Mutating a minibinder against a bacterial HicB family protein

The target is a bacterial HicB family protein with this sequence: MDRLEHKGYFGSIEYSKADKCLFGKVLGMTKDCITYEGKTVDELEKDFIAGIESYLEGCKELGIIPRKSYNGVLNIRIPSDIHSKIAVIADGSGMSINAFIREAIERRLELAY

The starting binder is: SLKESYEYISEQARNLLYSMPDSMTPLQIRRILKEAVEELAKRQPNSEFLLKIARSIVDNVLSEVLYEKEKARQ

Predicted structure:
């Protein structure tokens, strides 16, 4: 799926029939919000970049660390037997369950690309 | 201070948002808030900086109100 991307932020591309324009918002942000709009693709891209730059400048001046798209924290639910297997294997290897899962995800991403 | 001006503008934008008719589209609301925030920013100390981040102020106010409405439904 095509997404806008700038400085590690990802944004949606949406159409408003009522306002006859393109619009969107930066994905994966929970507390902060960055939105943009444009009548053309070029205008939309410019506005997307401008929104991120405005957000970053605001954070800088207010002494706030900018939040990222997708902050790297997620909750998963897995079958109880898989949870047990991971716990045993991770403990036997001297690693945390979190480290085990992170490594598995990283390997899977390598296969997808 | 800059922080005081930022919070003042945010509060005025929040009040304006709550007064808007339910018939307005989200984009129409955003555009009206942006104009109001820009006019307020022009009258503050550090107006140049506040104008640069006016869109961020609007986006945060809109997000905050939507979050409050979602929380109230839970």
């Amino acid at each position: 799926m095509d997404r806008l991307e700038h400085k590690g932020y990802f944004g949606s591309i949406e159409y408003s029939k009522a306002d006859k324009c393109l619009f969107g918002k930066v994905l994966g942000m929970t507390k902060d919000c960055i939105t943009y709009e444009g009548k053309t693709v070029d205008e939309l891209e410019k506005d997307f970049i401008a929104g991120i730059e405005s957000y970053l400048e605001g954070c800088k001046e207010l002494g706030i660390i900018p939040r990222k798209s997708y902050n790297g924290v997620l909750n998963i639910r897995i079958p109880s037997d898989i949870h047990s297997k991971i716990a045993v294997i991770a403990d036997g290897s001297g690693m945390s369950i979190n480290a085990f899962i992170r490594e598995a995800i990283e390997r899977r991403l390598e296969l997808a690309y | 201070s800059l922080k005081e001006s930022y919070e003042y503008i945010s509060e005025q934008a929040r009040n304006l948002l709550y007064s808007m008719p339910d018939s307005m589209t989200p984009l129409q609301i955003r555009r009206i808030l942006k104009e109001a925030v820009e006019e307020l920013a022009k009258r503050q100390p550090n107006s140049e900086f506040l104008l640069k981040i006016a869109r961020s102020i609007v986006d945060n106010v809109l997000s905050e109100v939507l979050y409050e409405k979602e929380k109230a439904r839970q």

Every structure and change in binding described here is computed rather than measured.

Round 1 mutates D to L at binder position 59. Should it be adopted, the target is predicted to be held far more weakly than by the starting design, our reference. Binder D59, in helix 3, lies against target C33, I34 and T35 and hydrogen bonds to both the backbone and side chain of T35. Leucine's side chain cannot form those bonds, a likely reason that the variant has no reliable placement on the target.

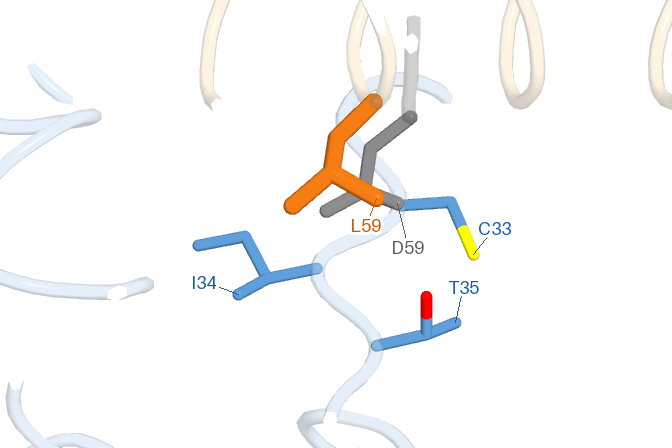
D to L at position 59, with the old side chain gray, the new one orange, and target C33, I34 and T35 blue. These views use one predicted model apiece and draw its polar contacts as dashes; the text follows the consensus of the predictions, so the two can differ.

Round 2 combines R to W at position 30, I to T at 53 and D to N at 59. The modelled complex is far looser than the reference's. Binder R30, in helix 2, hydrogen bonds to target T35 and forms a salt bridge with target E37, while binder I53 only grazes target S54 and G58. Losing the charges at 30 and 59 may undo the grip around target T35, but the new contacts are uncertain and no mutation can be singled out.

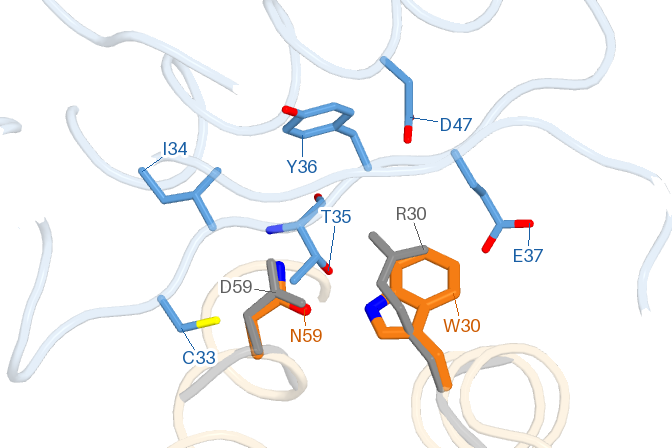
D to N at 59 and R to W at 30, overlaid on the reference pose near target T35 and E37.

Round 3 mutates R to H at position 30. With it in place, predicted binding is weaker than for the reference. No dependable pose emerges, but histidine, shorter and mostly neutral, probably cannot span target T35 and E37 as arginine does.

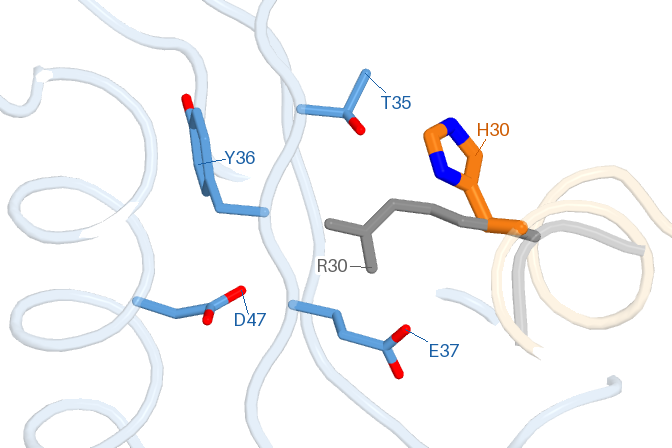
R to H at 30, beside target T35, Y36, E37 and D47.

In round 4, T to I at position 25, R to V at 31 and S to T at 56 yield a far looser predicted binder. In the reference, the binder's loop residue T25 hydrogen bonds to target D19, its R31 pairs with target D19 and E37, and its S56 bonds to target S54 and the Y55 backbone. The variant's placement is unclear. Threonine keeps a hydroxyl, whereas isoleucine and valine offer the acidic residues no partner, which may explain the loss.

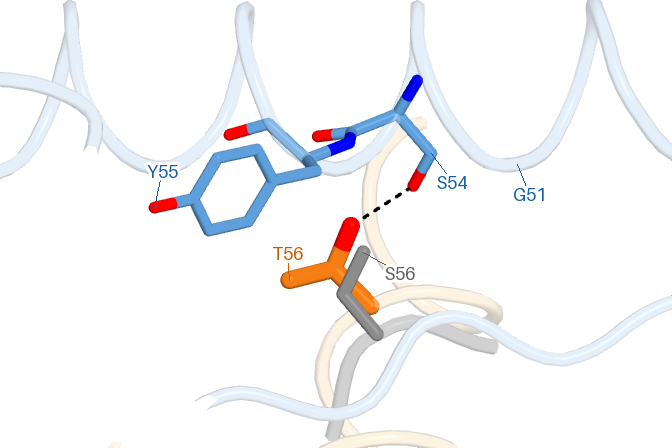
S to T at 56, beside target G51, S54 and Y55.

Round 5 assesses Q to H at position 28, R to H at 30 and D to L at 59, and computed binding is far weaker than the reference's. Binder Q28 only brushes target D19. The other two mutations each hurt alone, so lost bonds to target T35 are a plausible cause, though the new contacts cannot be read.

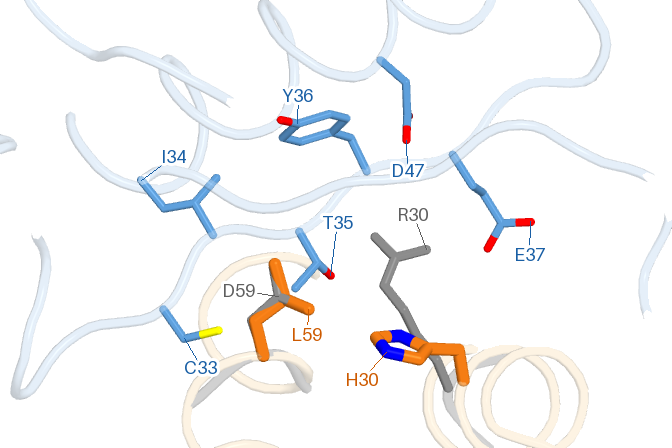
D to L at 59 and R to H at 30, overlaid on the reference pose near target T35 and E37.

Round 6 sets L to V at position 27, D to L at 59 and N to L at 60 against the reference, and the predicted advantage goes to the reference. Binder L27 rests on target D19 and F23, and binder N60 skims target D32 and C33. The variant's pose is unresolved. Valine may fall short of target F23, but leucine at 59 could account for the drop by itself.

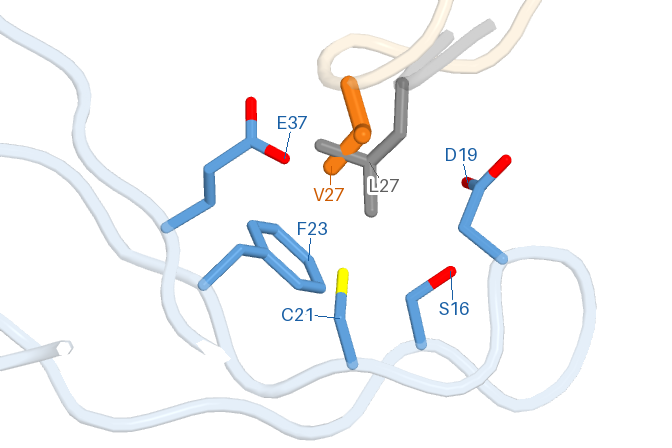
L to V at 27, beside target D19, C21 and F23.

Round 7 mutates L to E at position 27, Q to E at 28 and D to N at 59. Should these be adopted, the expected hold on the target is far weaker. No clear binding arrangement is found. The glutamates would bring negative charge near target D19, and asparagine replaces an accepting oxygen near target T35 with a donor, so both repulsion and poorer bonding may contribute.

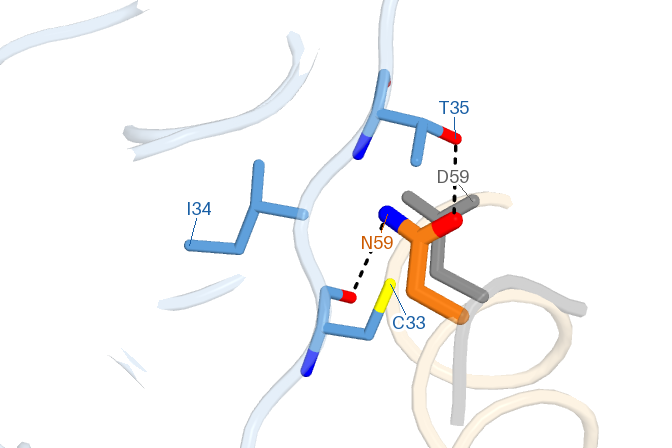
D to N at 59, beside target C33, I34 and T35.

Round 8 combines I to H at position 53, R to Y at 55 and N to F at 60. This complex is predicted to be far less tight than the reference's. Binder R55 stretches along target A50, G51 and S54, bonds to the backbones of target T35 and D47, and forms a salt bridge with D47. Tyrosine gives up that charge, and the new rings may crowd helix 3, but the structure is too uncertain to tell.

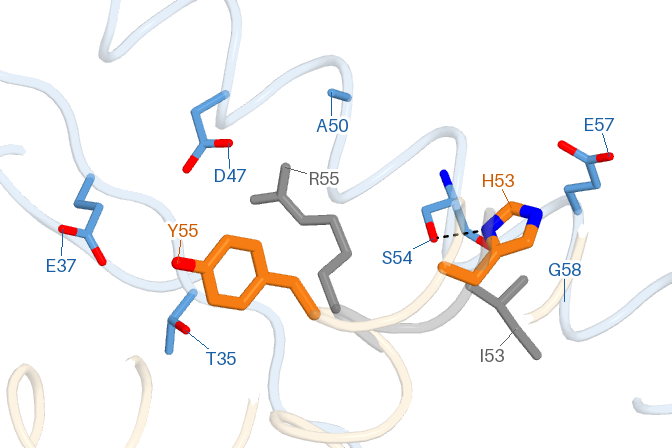
R to Y at 55 and I to H at 53, near target D47, S54 and G58.

Round 9 brings T to N at position 25, L to V at 27 and S to D at 63. With these in place, modelled binding is far weaker than for the reference. The first two alter the binder's contacts around target D19, while the third puts a charge where binder S63 meets target C33. Without a trustworthy pose, the cause stays open.

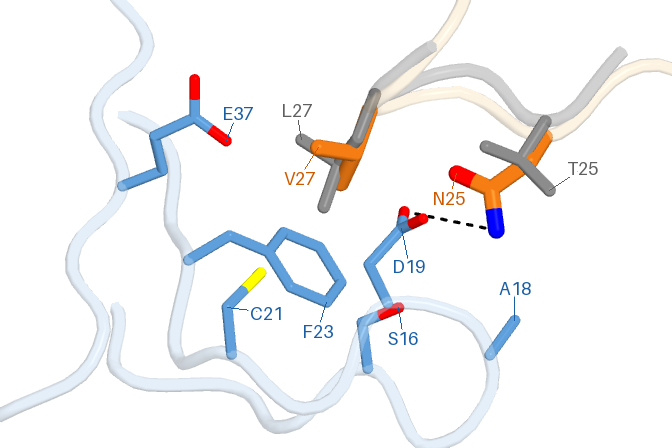
L to V at 27 and T to N at 25, near target A18, D19 and F23.

In round 10, L to I at position 27, E to D at 48 and S to A at 56 yield a binder predicted to be about equivalent to the reference. Binder I27 keeps target D19 and F23 and also reaches C21, while position 48 makes no lasting contact either way. Binder A56 touches target S54 but lacks serine's hydrogen bonds, and binder R31 loses its salt bridge to target D19. Added packing may offset the polar losses. The starting design remains the reference.

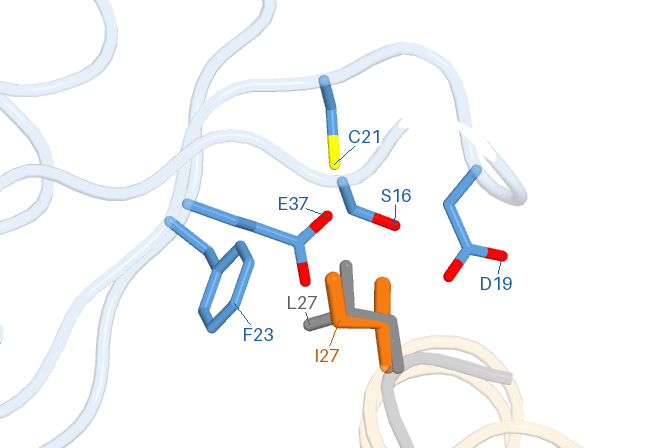
L to I at 27, beside target D19, C21 and F23.

Round 11 assesses Y to F at position 6, L to N at 27 and R to T at 55, and predicted binding falls far below the reference's. Binder Y6, in helix 1, leans on target L62, as phenylalanine also could. Asparagine seems a poor partner for target F23, and threonine too short to reach target D47, although no reliable pose confirms either idea.

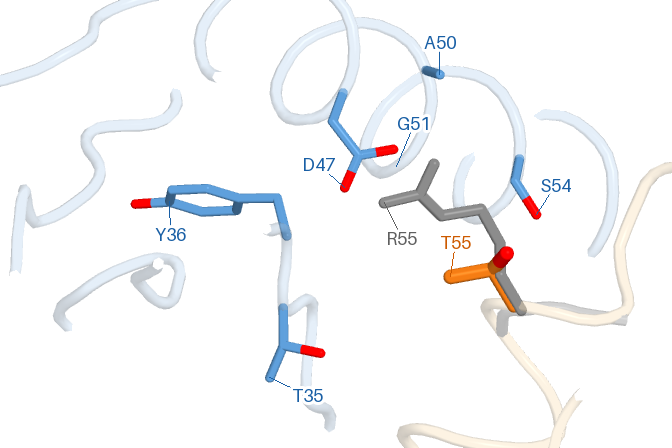
R to T at 55, overlaid on the reference pose near target T35, D47 and S54.

Round 12 compares R to Y at position 55, N to Q at 60 and S to F at 63 with the reference, which has the advantage in computed binding. Binder Y55 still lies along target A50, G51 and S54 and hydrogen bonds to D47, but the salt bridge and the bond to the target T35 backbone are gone. Binder Q60 grazes target K31 and D32, binder F63 rests on target K31 and C33, and binder S56 loses its bond to target S54. Aromatic packing apparently does not repay the lost polar contacts.

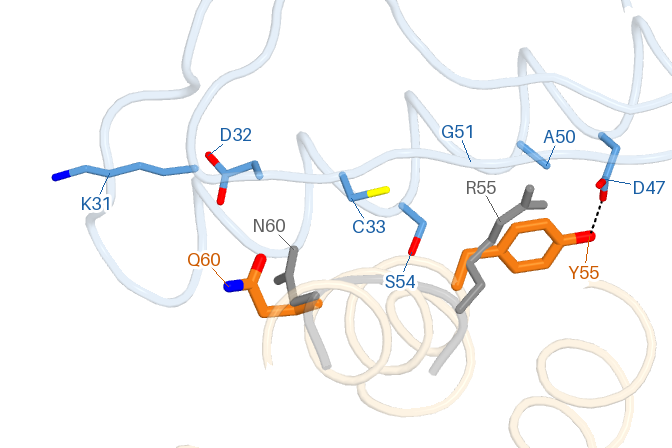
R to Y at 55 and N to Q at 60, near target K31, D32, D47 and S54.

Round 13 mutates K to Y at position 52. Were it adopted, the target would be expected to be held about equally tightly, so the reference stands. The hydrogen bond to target S54 comes from the binder's backbone and survives the swap. The ring adds contact with target S54 and E57, to no evident benefit.

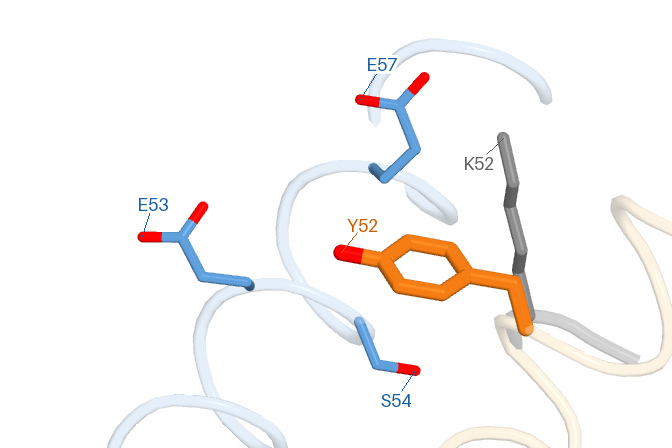
K to Y at 52, beside target E53, S54 and E57.

Round 14 mutates D to S at position 59. The complex is predicted to be far looser than the reference's, and its geometry is uncertain. Serine is polar, but short and neutral. Together with the leucine result, this suggests that the target strand at T35 needs aspartate's carboxylate, and that neither similar size nor polarity is enough.

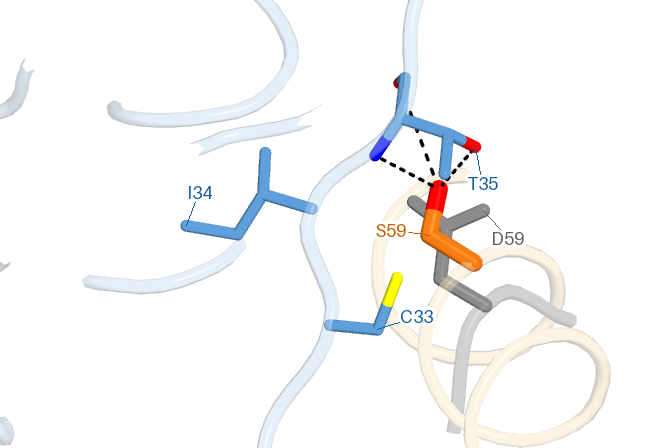
D to S at 59, beside target C33, I34 and T35.

Round 15 mutates I to T at position 53. With it in place, predicted binding is far stronger, and this variant becomes the reference. Where isoleucine only grazed target S54 and G58, threonine settles against target E57. Binder K52 also gains target E57, binder L2 meets target E61, and binder F49 trades target E57 for L62. A smaller, more polar residue may let helix 3 seat better on this acidic target helix. In round 2, the accompanying mutations probably masked that benefit.

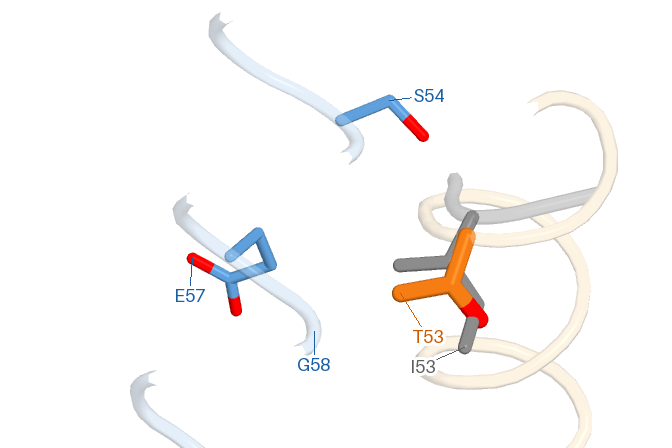
I to T at 53, beside target S54, E57 and G58.

In round 16, S to E at position 56, applied to the new reference, yields a far looser predicted binder. Glutamate keeps the bonds to target S54 and the Y55 backbone and presses against both residues. However, binder L2, Y6 and K52 lose target E61, L62 and E57, respectively. The long, charged side chain may be wedging the helices apart.

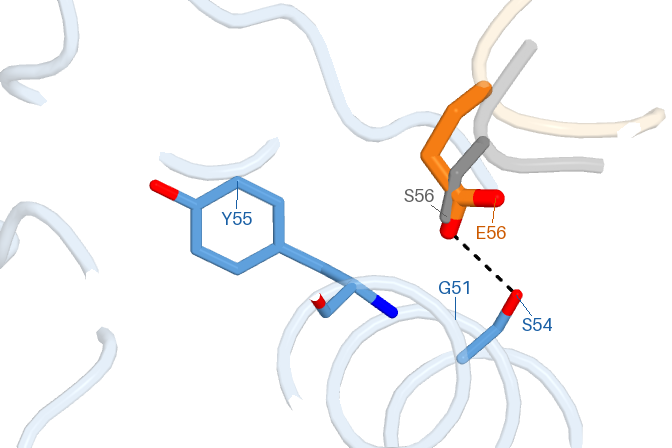
S to E at 56, beside target G51, S54 and Y55.

Round 17 assesses K to R at position 3, Y to V at 6 and S to T at 56, and modelled binding is stronger than the reference's. All three are carried into a new reference. Binder R3, like the lysine, only brushes target L62, and binder V6 gives up tyrosine's contact with it. Binder T56 keeps serine's hydrogen bonds and adds packing against target Y55. Its extra methyl group is a plausible contributor, but it is not tested alone, and it appeared with different companions in the round 4 loss.

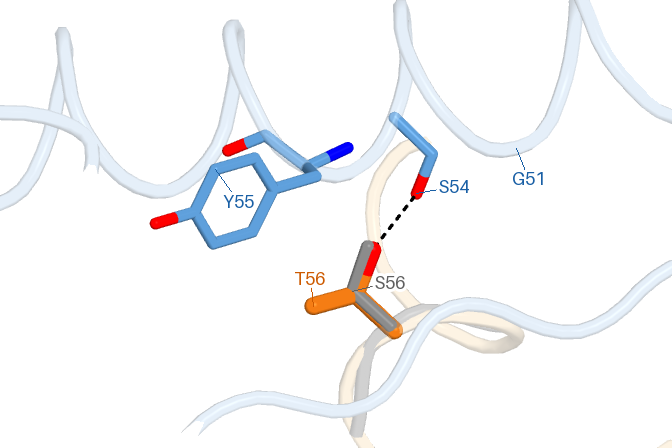
S to T at 56, beside target G51, S54 and Y55.

Round 18 sets F to A at position 49 against the reference, and predicted binding is roughly a tie, so phenylalanine stays. The ring covers target G58, E61 and L62, whereas alanine scarcely reaches E61. Binder K52, T53 and R55 also lose some contact, but binder L2 and R3 engage target L62, so helix 1 may compensate.

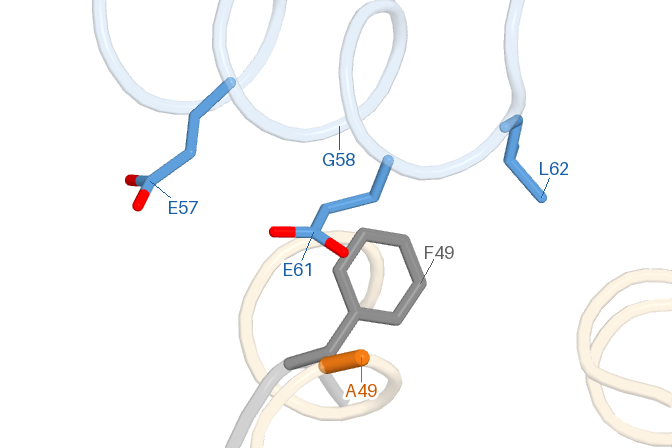
F to A at 49, beside target E57, G58, E61 and L62.

Round 19 mutates R to W at position 3, R to E at 30 and R to A at 31. Should these be adopted, the target is predicted to be held far more weakly. Binder R3 is peripheral, but binder R30 and R31 both form salt bridges with target E37. Reversing one charge and removing the other probably turns attraction into repulsion, though the variant has no credible pose to inspect.

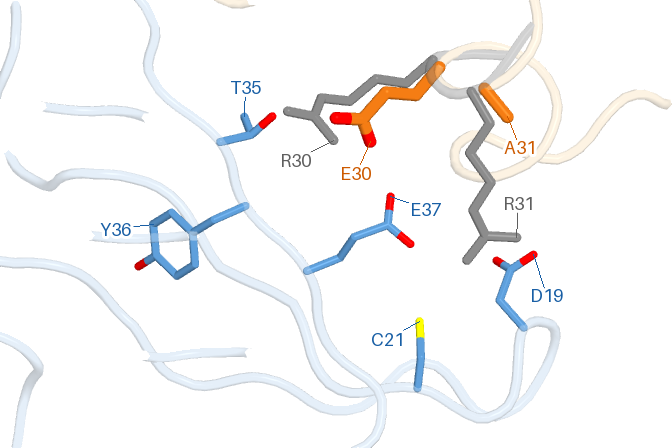
R to E at 30 and R to A at 31, overlaid on the reference pose near target D19, T35 and E37.

The best design is the round 17 variant, predicted to bind far more tightly than the start. It carries K to R at position 3, Y to V at 6, I to T at 53 and S to T at 56.

Its sequence is: SLRESVEYISEQARNLLYSMPDSMTPLQIRRILKEAVEELAKRQPNSEFLLKTARTIVDNVLSEVLYEKEKARQ

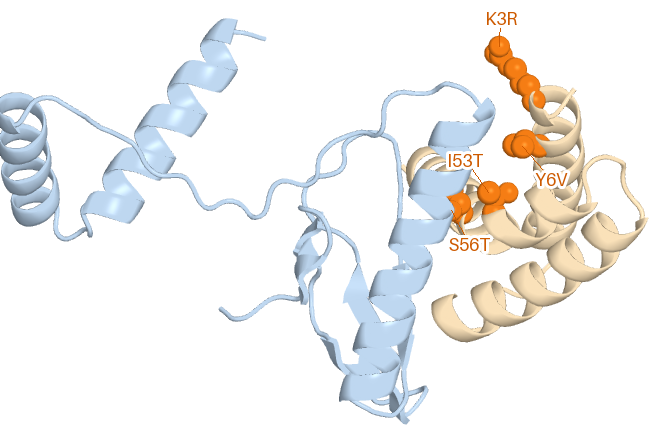
The whole final complex, with the target pale blue, the binder pale orange and the side chains that differ from the start as orange spheres.

The predictions favor a binder that meets the target's C33 to E37 stretch with well-matched charged groups: aspartate at binder position 59 for target T35, and arginine at 30 for target T35 and E37. Single mutations support both. On the weaker evidence of combined mutations, they also favor arginine at 55 for target D47, arginine at 31 for target E37, threonine at 25 for target D19, and leucine or isoleucine at 27 against target F23.

Along the target helix from S54 to L62, the predictions favor small polar side chains, most clearly threonine at binder position 53, with threonine or serine at 56. Positions 49 and 52 tolerate the replacements tried. They disfavor a long acidic residue at 56, acids facing target D19 or E37, and trading the charged anchors for hydrophobic bulk.